# Fitting a helical minibinder to a ferric uptake regulation protein

A surface that mixes charges, exposed backbone and nonpolar patches asks a binder to satisfy several kinds of chemistry at once. This site on the ferric uptake regulation protein of Treponema places arginines and polar side chains beside leucine, isoleucine and proline, across both helices and loops. An 83-residue minibinder approaches it with its first two helices. All structures and binding effects here are computed rather than measured.

Target sequence: MITQLTKQEIADKLNSNKIRPSLPRIAIYDYLLKNPIHPTADNIYTALAPTIPTLSKTTVYNTLKQFAEAELVITLTIEDGELRFDADTTSHIHFKCSKCGKVFDIYEKIDLEEEILPKGFQLLKSQTNLWGICRDCGNR

Starting binder: GMEEALAGMQATANFLKRFAKRQSPEEALAIFQENLKDYKAMLKVLRERADLSDPYIRKLLEQMEDATNDVQEEVDIYERRVQ

Every swap is in the binder. Each design is built on, and compared with, the best design so far, initially the starting binder.

## E27M

For E27M, predicted binding to the target is lower. Binder E27, on helix 2, forms a salt bridge with target R20, whereas the methionine variant cannot be placed reliably. Removing a negative charge near that arginine may be the cause, and the swap is dropped.

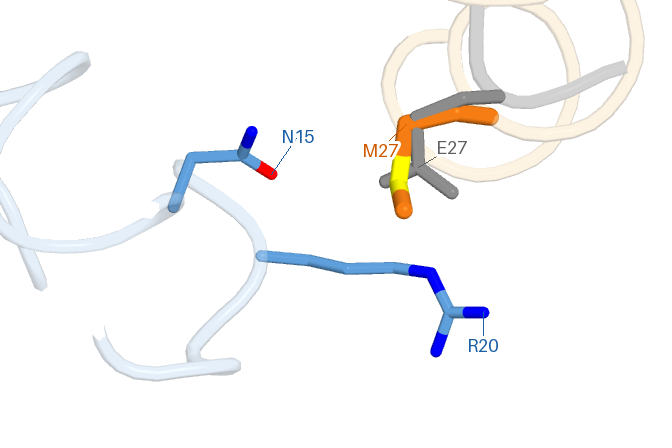
E27M beside target N15 and R20, with the old side chain gray, the new one orange and target residues blue. Each close-up shows one of several predicted models, with close polar atoms joined by dashes; some don't hold up in repeat predictions, and the text doesn't count them.

## A41Y

The A41Y variant's predicted affinity is maintained. Alanine on helix 2 only grazes target T54, while tyrosine rests against it. The added contact brings no evident benefit, so alanine stays.

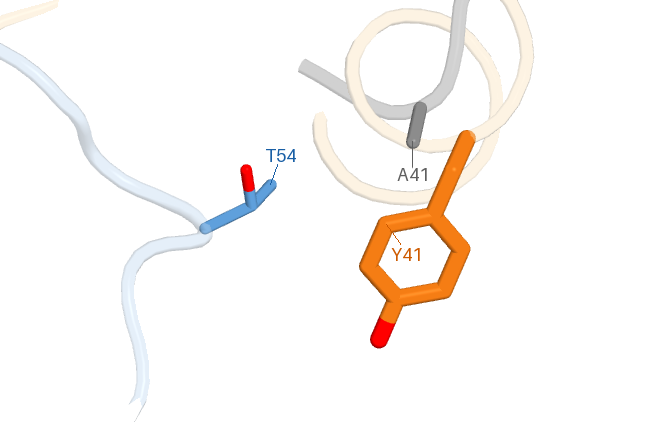
A41Y beside target T54.

## A5D+E34F

Binding with A5D+E34F is predicted to worsen. Binder A5 lies at the edge of target T51, and binder E34 forms salt bridges with target R20 and R25. The variant has no dependable bound structure. Either the new charge on helix 1 or the bulky ring on helix 2 could be responsible, and neither is kept.

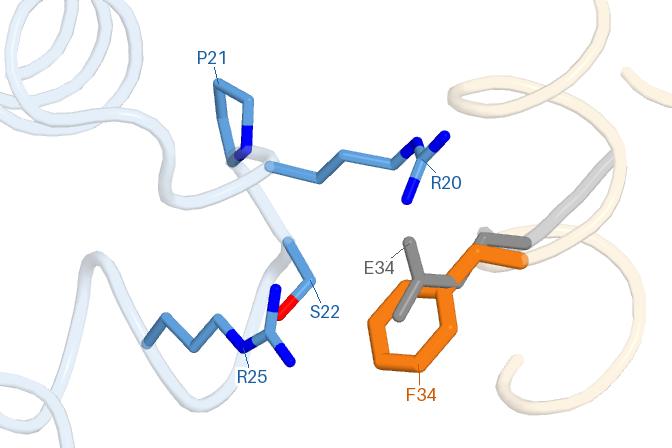
E34F among target R20, P21, S22 and R25.

## N35Q

When N35Q is evaluated, the computed effect on binding is unfavorable. Binder N35, on helix 2, hydrogen-bonds to the backbone of target P21 and L23 and lies against S22. Where glutamine would sit is uncertain. Backbone partners have little freedom to adjust, so one extra methylene probably carries the amide out of register. Asparagine stays.

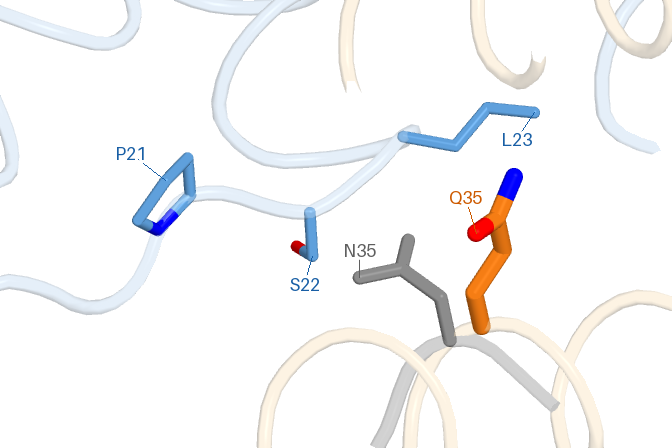
N35Q beside target P21, S22 and L23.

## F15I

With F15I, the design is predicted to bind far more tightly than the best design so far. Phenylalanine on helix 1 contacts target K7, A11 and I26, while isoleucine lies against target K7 and Q8. Both of these polar residues have carbon stems suitable for packing, and the smaller, branched side chain may let the helices meet more comfortably. F15I is carried forward.

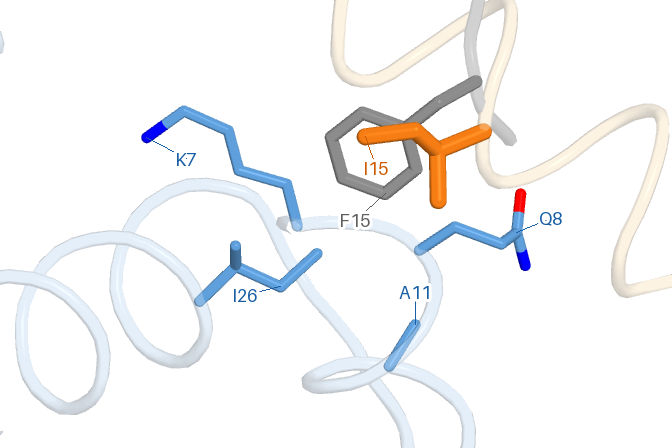
F15I among target K7, Q8, A11 and I26.

## A5L+I31T

After A5L+I31T, modelled binding is better than with F15I alone. Where alanine hardly reached target T51, leucine meets target L23 and P53, a plausible hydrophobic match. Threonine keeps isoleucine's contact with target R20.

Elsewhere, binder F19 gains packing against target A11 and D12. Binder E27 loses its salt bridge to target R20, N35 its hydrogen bond to target L23, and M42 its contact with target I52. Both swaps are carried forward, though their contributions cannot be separated.

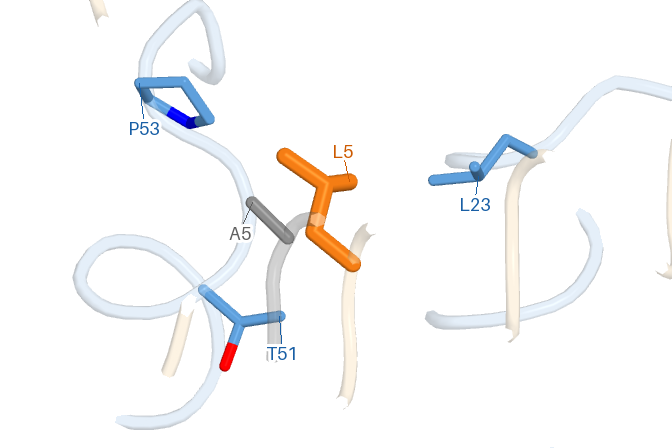
A5L near target L23, T51 and P53.

## L5Y

For L5Y, computed binding is lower. Tyrosine retains leucine's contacts with target L23 and P53 and adds I52. Binder G1 gains a backbone hydrogen bond with target P50, binder Q23 bonds to target N15, and binder V45 shifts from target P53 to T54. These contacts do not explain the decline, although the larger, more polar ring may fit the patch less well. Leucine stays.

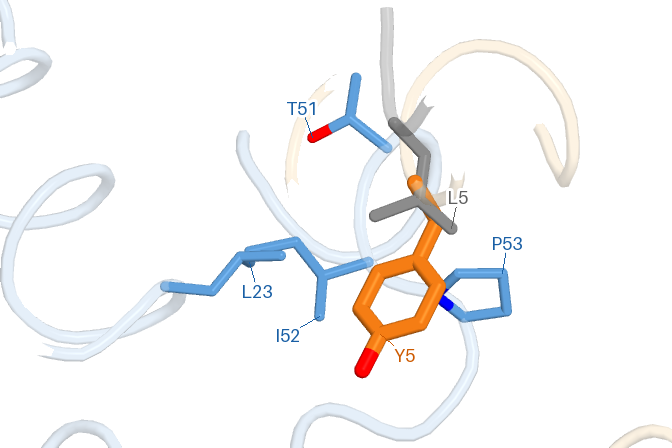
L5Y near target L23, T51, I52 and P53.

## T31N+I77E

The T31N+I77E variant's expected affinity is about unchanged. Asparagine lies against target R20 as threonine does, and binder position 77, on helix 3, makes no lasting target contact in either form. Neither swap is adopted.

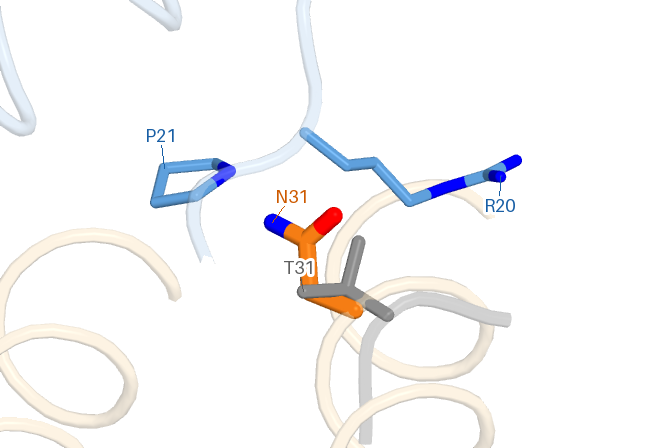
T31N beside target R20 and P21.

## E34W+D38M

Binding with E34W+D38M is predicted to worsen sharply. Tryptophan trades the salt bridges to target R20 and R25 for packing against those arginines and S22. Methionine settles against target S22 and P24, which aspartate only brushed.

Both designs with an aromatic residue at binder position 34 fare poorly, suggesting crowding at this loop. Each includes a second swap, however, and this pair also removes two negative charges near arginines. It is discarded.

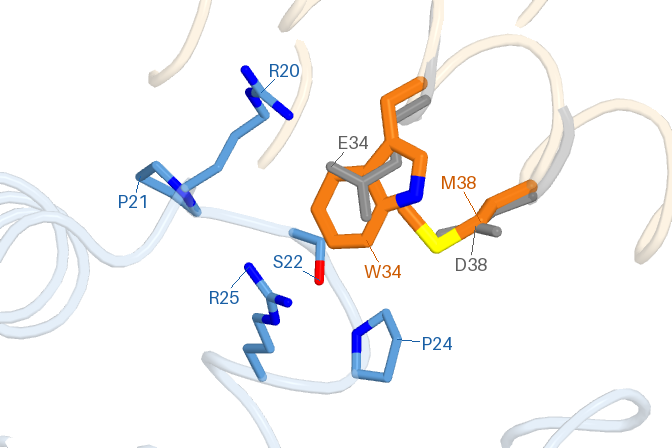
E34W+D38M among target R20, P21, S22, P24 and R25.

## A11E

On evaluation, A11E has a neutral predicted effect. Binder A11, on helix 1, scarcely reaches target K7. Glutamate packs against that lysine but forms no salt bridge despite the opposite charge. Alanine is retained.

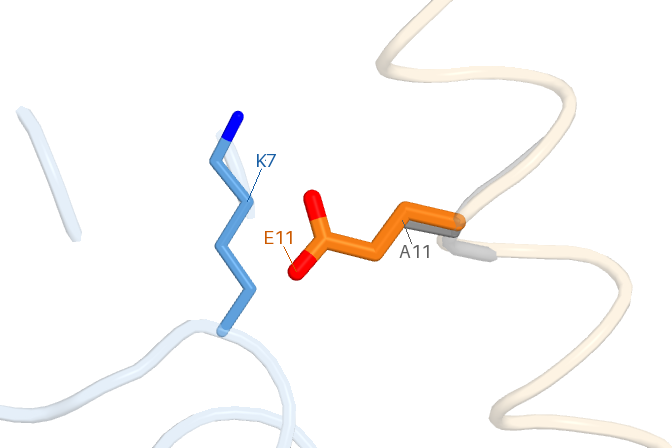
A11E beside target K7.

## E4V

E4V gives a design expected to bind as tightly as the best design so far. Glutamate, early in helix 1, both touches and hydrogen-bonds to target T51, while valine keeps only the packing. The bond may add little because water can offer a substitute. Glutamate stays.

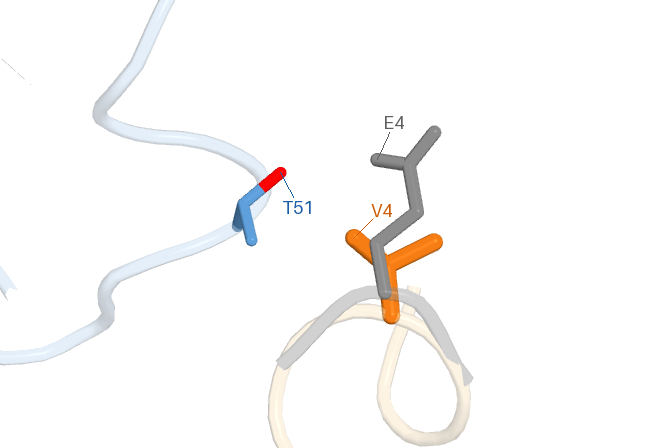
E4V beside target T51.

## A11W

After A11W, computed binding is on par with the best design so far. Tryptophan extends alanine's marginal contact with target K7 into packing against K7 and Q8. This position appears to tolerate both charge and bulk without rewarding either, and the swap is set aside.

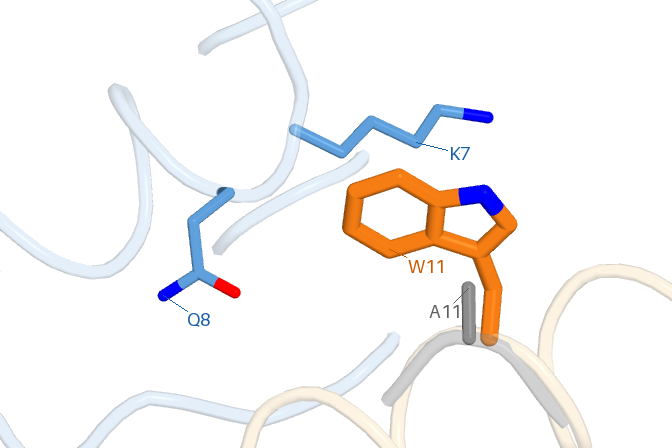
A11W beside target K7 and Q8.

## F19L

For F19L, predicted binding is higher. Phenylalanine on helix 1 contacts target A11, D12, N15 and P21, and leucine keeps only N15 and P21. Meanwhile, binder R18 comes against target Q8, binder Q23 hydrogen-bonds to target N15, and binder N35 recovers its bond to the backbone of target L23. A smaller side chain may allow these neighbors to seat better. F19L is carried forward.

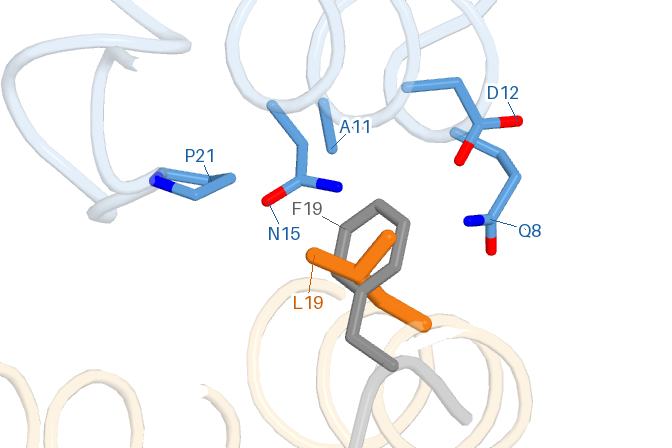
F19L among target Q8, A11, D12, N15 and P21.

## A30I

The A30I variant's modelled affinity is maintained. Isoleucine on helix 2 leans on target R20, which alanine only skims. However, binder T31 loses contact with that arginine and binder N35 loses its bond to target L23. Gain and losses may cancel, and alanine stays.

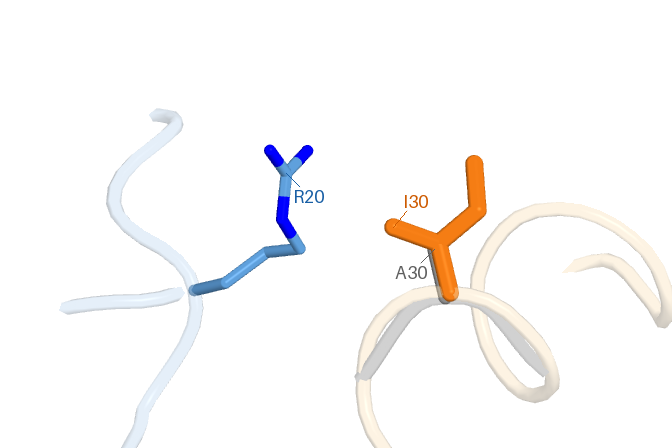
A30I beside target R20.

## E34S

Binding with E34S is predicted to hold. Serine gives up glutamate's salt bridges to target R20 and R25 and hardly reaches R20, while binder N35 loses its bond to target L23. The bridges therefore seem dispensable in this design, which points to bulk or the accompanying swaps as likelier problems in the aromatic variants. Glutamate is retained.

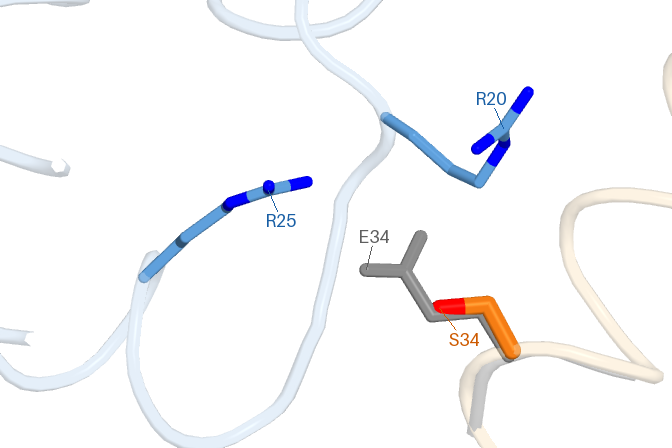
E34S beside target R20 and R25.

## G8M

Evaluating G8M gives a neutral prediction for binding. Glycine on helix 1 makes scant contact with target L23, while methionine reaches both L23 and I52. The contacts do not explain why this hydrophobic match brings no gain. The swap is not kept.

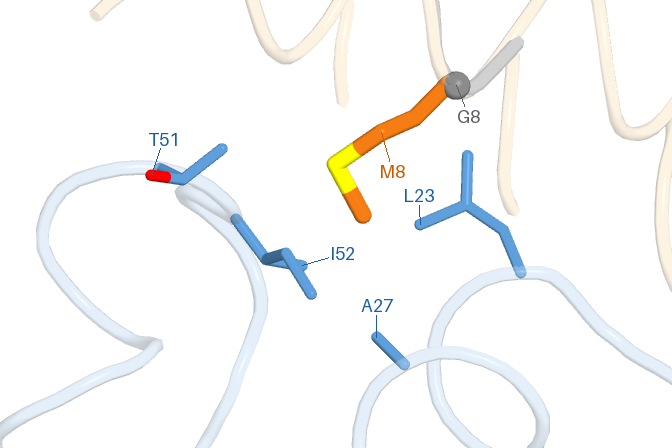
G8M near target L23, A27, T51 and I52.

## R22E

With R22E, the binder is predicted to be as tight as the best design so far. A salt bridge from helix 1 to target D12 becomes a pairing of like charges, and binder R18 loses a hydrogen bond to target Q8. Screening by water might soften the expected penalty. Arginine stays.

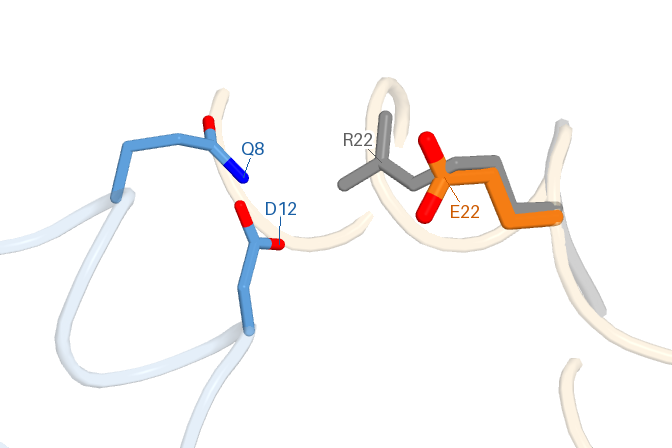
R22E beside target Q8 and D12.

## G1T

After G1T, expected binding matches that of the best design so far. Either residue at the binder's N terminus only brushes target T51, so the interface seems little affected. Glycine stays.

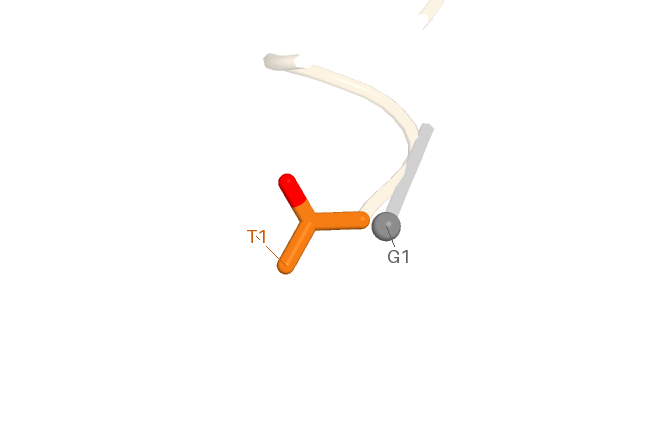
G1T, with no target residue close enough to draw.

## L52K

For L52K, predicted binding is steady. This binder loop position has no persistent target contact as leucine or lysine, which probably explains the indifference. Leucine stays.

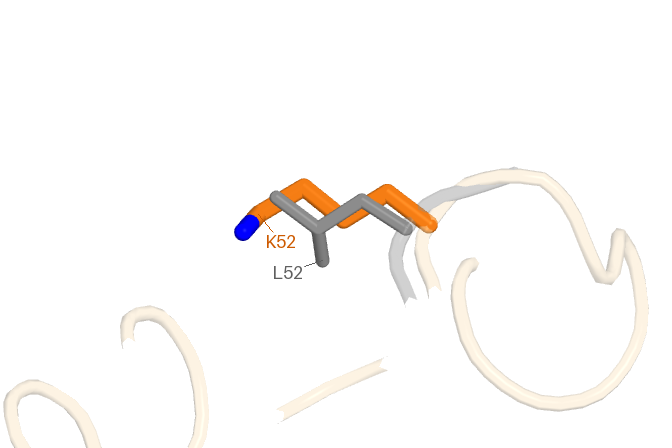
L52K, with no target residue near enough to show.

## A5L+F15I+F19L+I31T

The best design overall carries A5L+F15I+F19L+I31T. It is predicted to bind far better than the starting binder, and its interface is modelled with confidence.

Final binder: GMEELLAGMQATANILKRLAKRQSPEEALATFQENLKDYKAMLKVLRERADLSDPYIRKLLEQMEDATNDVQEEVDIYERRVQ

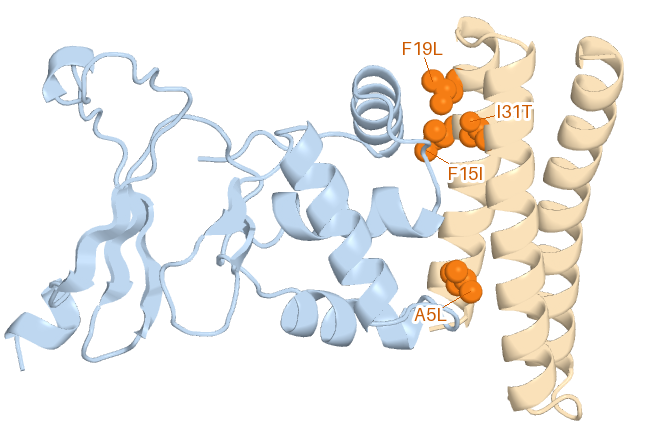
The final complex, with the target pale blue, the binder pale orange and side chains that differ from the start as orange spheres.

## What this target wants from a binder

On binder helix 1, the predictions favor medium-sized aliphatic side chains: I15 against target K7 and Q8, L19 against target N15 and P21, and L5 against target L23 and P53. Each outranks an aromatic alternative, although L5's advantage over alanine is seen only together with I31T. Binder M9 and T12 also cover target L23.

On helix 2, the predictions favor the short amide of N35 for bonding to the target backbone, and glutamate over methionine at position 27, at least in the starting binder. Binder T31 and E34 meet target R20, with serine also tolerated at 34. Nonpolar binder residues M42, V45 and L46 gather around target P53, though no swap tests them.

The predictions argue against aromatic rings at binder positions 5, 15 and 19, and probably 34, and against a longer amide at 35. Extra contact from positions 8, 11, 30 or 41 brings no clear gain, suggesting that fit at the main positions matters more than covering additional surface.